Designing a nanobody against an anti-sigma regulatory factor

The surface covered by this nanobody is largely helical, a patch of methionine, leucine and phenylalanine bordered by charged residues and the C-terminal tail. It belongs to the anti-sigma regulatory factor, a Ser/Thr protein kinase, of [Clostridium] aminophilum. All structures and effects on binding described here were computed, and none was tested by experiment.

Target sequence: MKELRVTSNVENIPSVKNFVLSELENLGCTERLAMQMKMAVDELFANISFYAYDSGAGPVTVQFDFEETSSAAVLTFIDEGKPYNPLEAEEPDVELEAELRPIGGLGIFLVRNLMDDMLYEYKDGRNILTLKKYTLVPS

Starting nanobody, numbered sequentially along the chain: QVQLQESGGGLVQAGGSLRLSCKASGITSPIDLTTWYRQAPGKERELVALIVASGIGVTVDSVKGRFTISRDNVQNTVYLEMNNLKPEDTAVYYCNAEVKRLRRDYWGQGTQVTVSS

Co-folded model of the target and the binder:
């Protein structure tokens, strides 16, 4: 598992994308997977930047891992902000997502359909969002 | 083997419309996800729209309200309807199909879209 710690400022998105892309290159991942993960970083980090910390910025931990049993790339976002489960907005309905609309109101739905699995947990004062995408063609 | 053929590209004036097609052949397992990407000269390839097997499609914000993605399961074809085209939409457009059961994806060769002012 590799880890990057940054603040929730959107200016850090390029650093997070470079971290994830470097790890994907080490695994020999396809251009498609790299593009899908870049979009996930854009949408999810922007979501954290906008919603997690009311009075400015706070810490965000980004973890990358490879799950060998399933040959999956695993990307995890951890923030210490207020509880917010983006997966509850999986249907394209505007009722609870008005404030997410500035970055495109279907961003979480888009990411969820690009990934093979997503899991949210609030634990010990932290929002923990995990993404999984398969990286290999089965032989 | 799945093969994808894009068509419908061309030269169009700003404000005009095009309909891109991505026809799949050689299908032995259902395609779970079809995605349109584009690549402008000197830029990275970027996602534009996707559609899942159930027919639910989404587009990125930069083309929201102008582009619509749809599918015809009888023809094994995914369409990208592009309206109110702008010069910045000029790119080669590629379709990608994922067959999740096989953990494989397939690319088309691309179709050029050129939007003149």
């Amino acid at each position: 598992m590799k880890e990057l710690r940054v603040t929730s400022n959107v200016e850090n998105i390029p650093s997070v994308k470079n971290f994830v892309l470097s790890e994907l290159e080490n695994l020999g991942c396809t251009e498609r997977l790299a593009m899908q993960m870049k979009m996930a970083v854009d949408e999810l980090f922007a979501n954290i930047s906008f919603y997690a910390y009311d009075s400015g910025a706070g810490p965000v931990t980004v973890q990358f891992d490879f799950e060998e049993t399933s040959s999956a790339a695993v990307l995890t976002f951890i923030d210490e902000g207020k509880p917010y489960n983006p997966l509850e907005a999986e249907e394209p309905d505007v009722e609870l997502e008005a404030e997410l609309r500035p970055i495109g109101g279907l961003g979480i739905f888009l990411v969820r359909n690009l990934m093979d699995d997503m899991l949210y947990e609030y634990k010990d004062g932290r929002n923990i969002l995990t993404l999984k995408k398969y990286t290999l063609v089965p032989s | 083997q799945v093969q994808l053929q894009e068509s419908g590209g061309g030269l169009v004036q700003a404000g005009g419309s095009l309909r891109l097609s991505c026809k799949a052949s050689g299908i032995t397992s259902p395609i779970d996800l079809t995605t349109w990407y584009r690549q402008a000269p000197g830029k990275e390839r970027e996602l534009v729209a996707l559609i899942v097997a159930s027919g639910i499609g989404v587009t990125v914000d930069s083309v929201k309200g102008r582009f619509t993605i749809s599918r015809d399961n009888v023809q094994n074809t995914v369409y990208l309807e592009m309206n109110n085209l702008k010069p910045e939409d000029t790119a080669v457009y590629y379709c990608n199909a994922e067959v999740k059961r096989l953990r494989r994806d397939y690319w088309g060769q691309g179709t050029q879209v050129t939007v003149s002012s």

At the start, binder L33, L47, L50 and V58 covered target M39, F109, L110 and L114, while framework Y37 and W107 lay against target M35. In CDR3, E98 and D105 paired with target R32. Each variant was built on the running best and compared with it.

1. T to V at position 28 in CDR1, with V to T at position 52 in CDR2, left the ranking about the same. Neither residue at 28 made steady contact, and threonine, similar in shape to valine, kept position 52 against target N113. Neither substitution was retained.

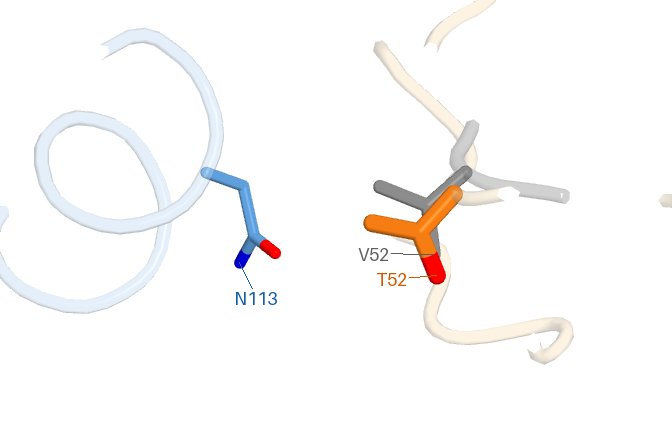
V to T at position 52 beside target N113, with the old side chain gray, the new one orange and target residues blue. Throughout, dashed lines are the polar contacts of just the one model drawn; the description keeps to bonds found in a majority of the models.

2. V to S at position 52, with N to Y at position 96 in CDR3, was strongly disfavored by the calculation. Binder V52 had rested on target N113, and binder N96 had grazed target R32, but the variant could not be placed reliably. Lost packing or crowding by tyrosine could have been responsible.

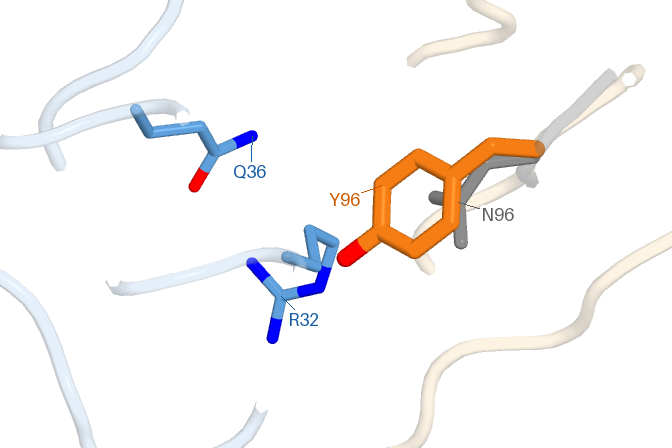
N to Y at position 96, overlaid on the earlier pose, with target R32 and Q36.

3. L to Q at position 33 in CDR1 and R to I at position 103 in CDR3 made little predicted difference. Glutamine only brushed target L114, where leucine had packed. Isoleucine gave up a hydrogen bond to the target S70 backbone and contact with P138, but lay along target Y134, T135 and L136, perhaps compensating.

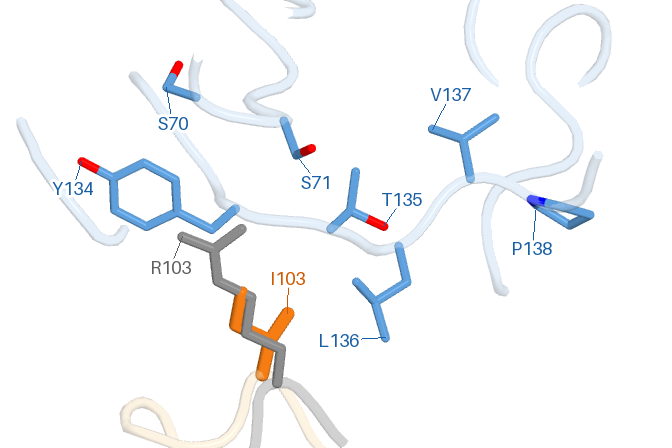
R to I at position 103, with target S70, S71 and Y134 through P138.

4. With L to R at position 33 and R to F at position 104 in CDR3, the nanobody was predicted to bind worse. In a shifted pose, binder R33 hydrogen-bonded to the target N113 backbone but brought positive charge near target K133. Position 104 lost its contact with target V137. Either cost may have outweighed the new bond.

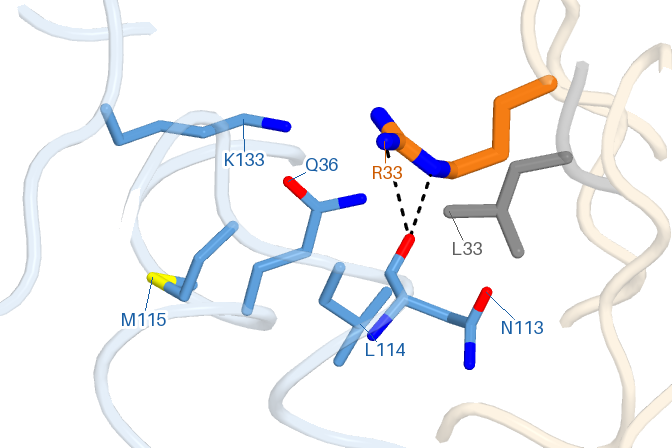
L to R at position 33, with target N113, L114 and K133.

5. L to K at position 102 in CDR3 was computed to be neutral. Leucine had only skimmed target V137 and P138, and lysine skimmed V137, so there was apparently little to lose. The starting design remained the running best.

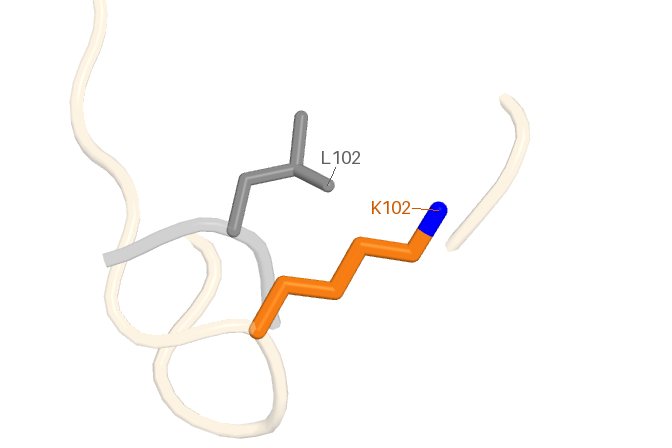
L to K at position 102, with no target residue close enough to draw.

6. D to S at position 105 in CDR3 was a predicted gain and became the running best. The salt bridge to target R32 disappeared, but the pose shifted, and serine lay against target L136 while its backbone hydrogen-bonded to those of target V137 and S139. Binder Y37 also gained a hydrogen bond to target Q36. Pairing with the tail seemed worth more than the aspartate's salt bridge.

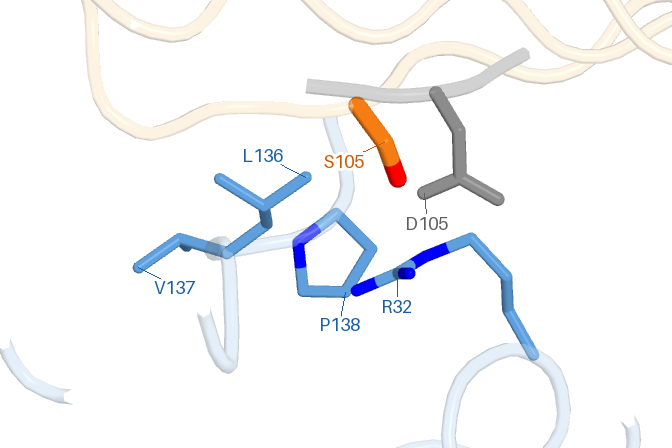
D to S at position 105, with target R32, L136, V137 and P138.

7. R to V at position 104 ranked far lower. Both residues touched the target's tail only lightly, so their own contacts did not explain the drop. Nearby, binder K100 lost its packing against target D116 and Y134 and approached the like charge of target K133, suggesting a less suitable loop arrangement.

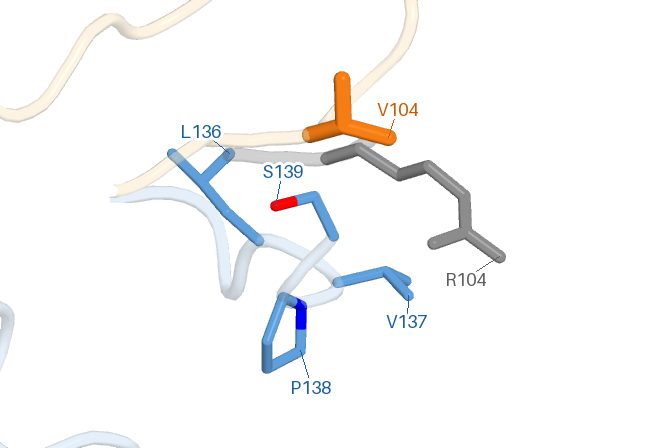
R to V at position 104, with target L136 through S139.

8. E to W at position 98 in CDR3 was computed to be highly unfavorable. Glutamate had formed salt bridges with target R32 and K133 and a hydrogen bond with target Q36. With tryptophan, no dependable pose emerged. A bulky, neutral ring probably suited this charged site poorly.

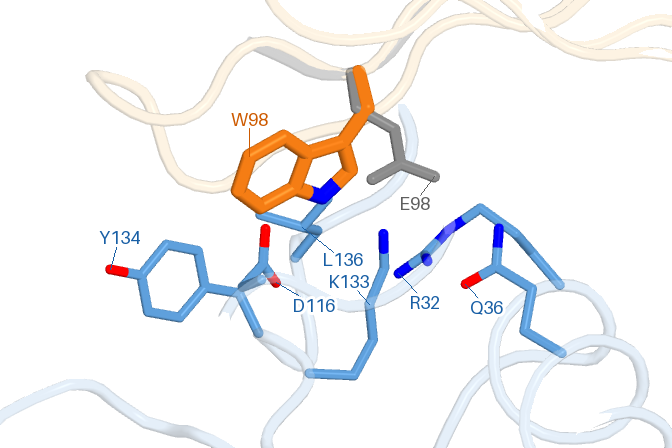
E to W at position 98, overlaid on the earlier pose, with target R32, Q36 and K133.

9. R to M at position 104 ranked about level with the running best and was not kept. Methionine settled against target V137 and S139, which arginine had only grazed, yet the closer contact brought no predicted benefit.

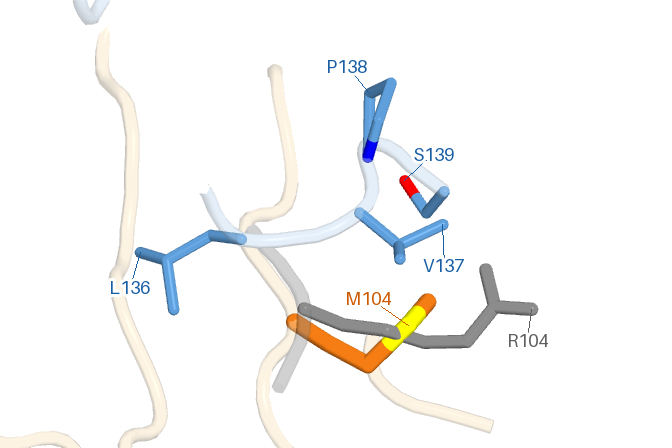
R to M at position 104, with target L136 through S139.

10. E to Q at position 98, with S to L at position 105, gave a large predicted loss. The variant's placement was too uncertain to assign contacts. Glutamine removed the charge that had paired with target R32 and K133, and leucine may have disturbed backbone pairing with the tail, but their effects could not be separated.

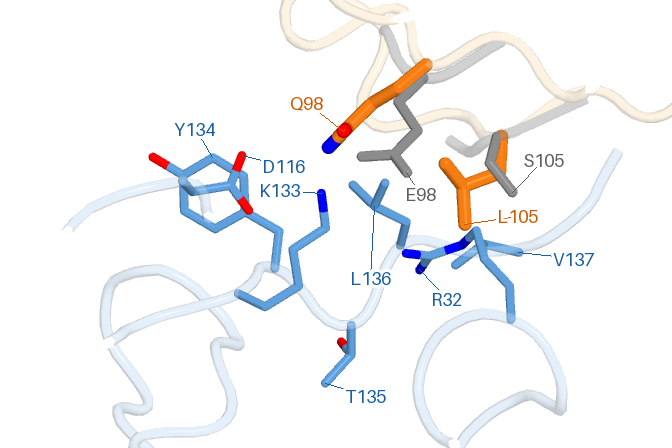
E to Q at position 98 and S to L at position 105, overlaid on the earlier pose, with target R32, K133, L136 and V137.

11. The calculation strongly disfavored Y to N at position 106 in CDR3. Tyrosine had rested against target S139, whereas asparagine made no lasting contact. Binder K100 again lost its packing with target D116 and Y134, so the ring may also have supported the loop's shape.

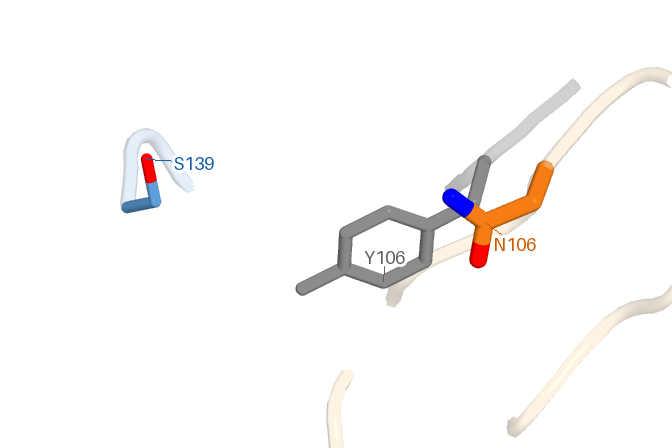
Y to N at position 106, with target S139.

12. A to S at position 53 in CDR2, with S to E at position 105, was predicted to bind better, and both were carried forward. Position 53 made no steady contact before or after. Glutamate kept the backbone pairing with the tail, restored the salt bridge to target R32, hydrogen-bonded to target T30 and added packing against target P138. It was the likelier contributor, although it was not tested alone.

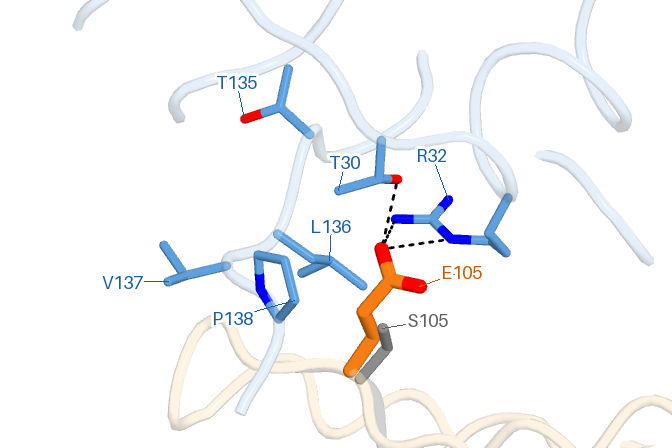
S to E at position 105, with target T30, R32 and T135 through P138.

13. V to P at position 58 in CDR2 and Y to F at position 106 produced no appreciable predicted change and were not kept. Proline still covered target F109 and L110, and phenylalanine still met target S139. Together with variant 11, this suggested that the ring at 106 mattered more than its hydroxyl.

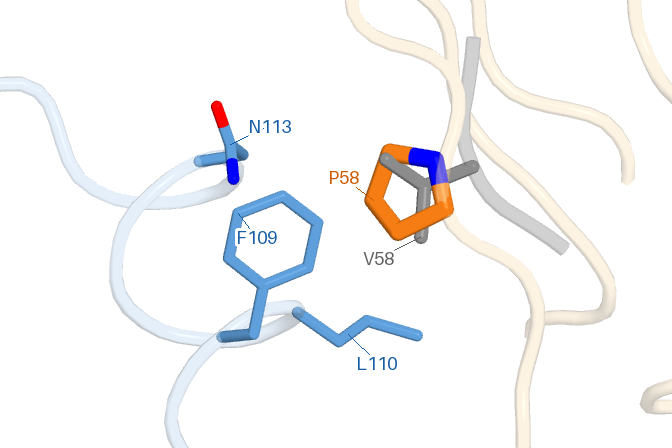
V to P at position 58, with target F109, L110 and N113.

14. R to V at position 104, tried on the updated running best, ranked about the same. Arginine's packing against target V137 gave way to glancing contacts with target L136 and V137. The same substitution had been costly in variant 7, so binder E105 may now have anchored the loop enough to tolerate it. Arginine stayed.

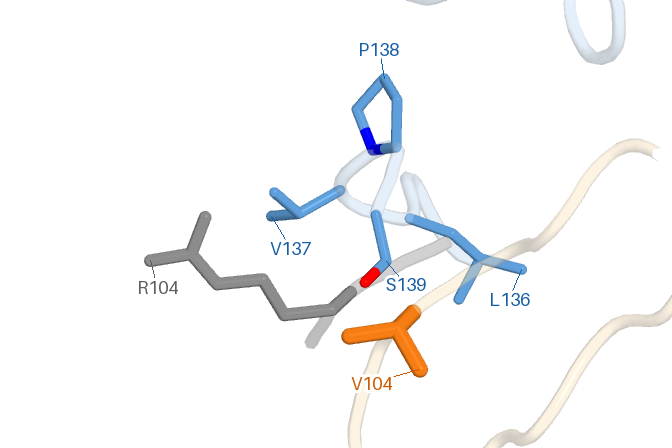
R to V at position 104, with target L136 through S139.

15. V to A at position 58, with E to D at position 105, was predicted to bind far worse. Alanine still contacted target F109 and L110. Aspartate kept the salt bridge to target R32 but lost target T30 and the tail, and binder Y37 and E98 lost their hydrogen bonds to target Q36. One methylene shorter than glutamate, it probably could not engage R32 and the tail together, though the smaller alanine may have contributed.

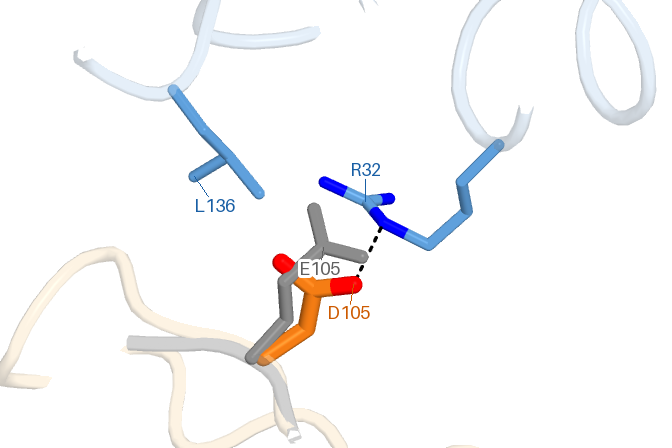
E to D at position 105, with the old binder overlaid on the new pose, beside target R32 and L136.

16. R to G at position 104 was computed to be roughly neutral and was not adopted. Glycine only brushed target L136 and V137, so arginine's packing against V137 appeared dispensable in this background.

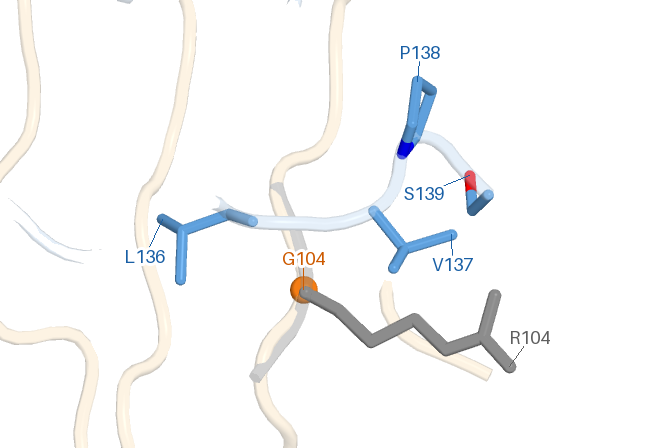
R to G at position 104, with target L136 through S139.

17. V to T at position 52, with K to P at position 100 in CDR3, ranked higher and became the running best. Threonine maintained contact with target N113. Proline stayed against target Y134 but gave up lysine's salt bridge to target D116, so the contacts did not explain the gain. Proline may have stiffened the loop, but neither substitution was isolated.

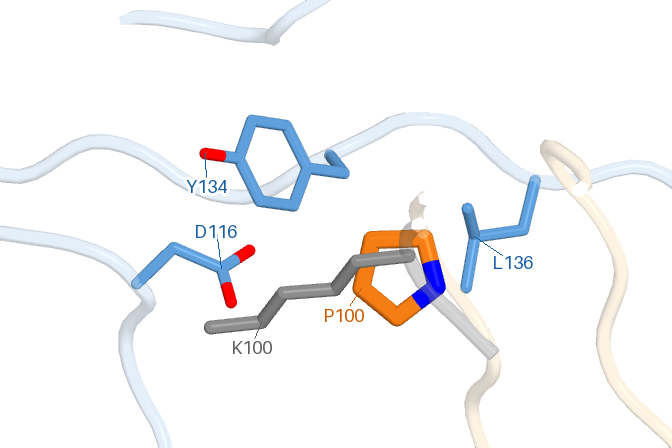
K to P at position 100, with target D116, Y134 and L136.

Variant 17 was the best overall and ranked far higher than the start, carrying T52, S53, P100 and E105.

Final sequence: QVQLQESGGGLVQAGGSLRLSCKASGITSPIDLTTWYRQAPGKERELVALITSSGIGVTVDSVKGRFTISRDNVQNTVYLEMNNLKPEDTAVYYCNAEVPRLRREYWGQGTQVTVSS

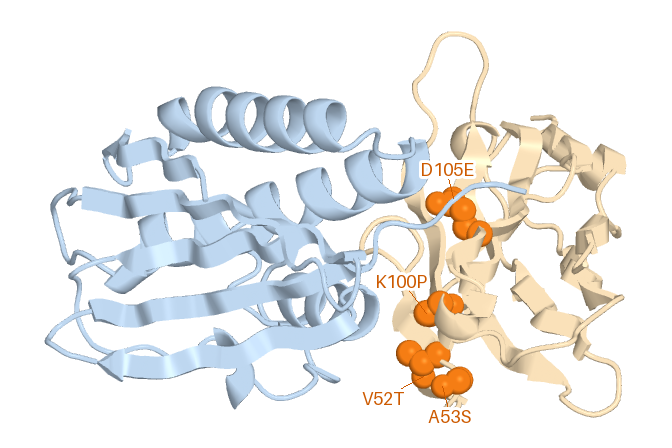
The final complex, with the target pale blue, the binder pale orange and side chains that differ from the start as orange spheres.

Against this target, the predictions favored a binder that covered the helices and paired with the tail. Largely nonpolar side chains at binder positions 33, 37, 47, 50, 58 and 107 covered target M35, M39, F109, L110 and L114, although most were never varied. In CDR3, the calculations favored glutamate at 98 for target R32, Q36 and K133, and glutamate at 105 to reach target T30 and R32 while its backbone held the tail. An aromatic ring suited 106, and proline at 100 was favored together with threonine at 52. Position 104 tolerated small residues in the design carrying S53 and E105. The predictions argued against removing the charge at 98, shortening the acid at 105 or losing the ring at 106 and, less certainly, against bulk at 96 or positive charge at 33.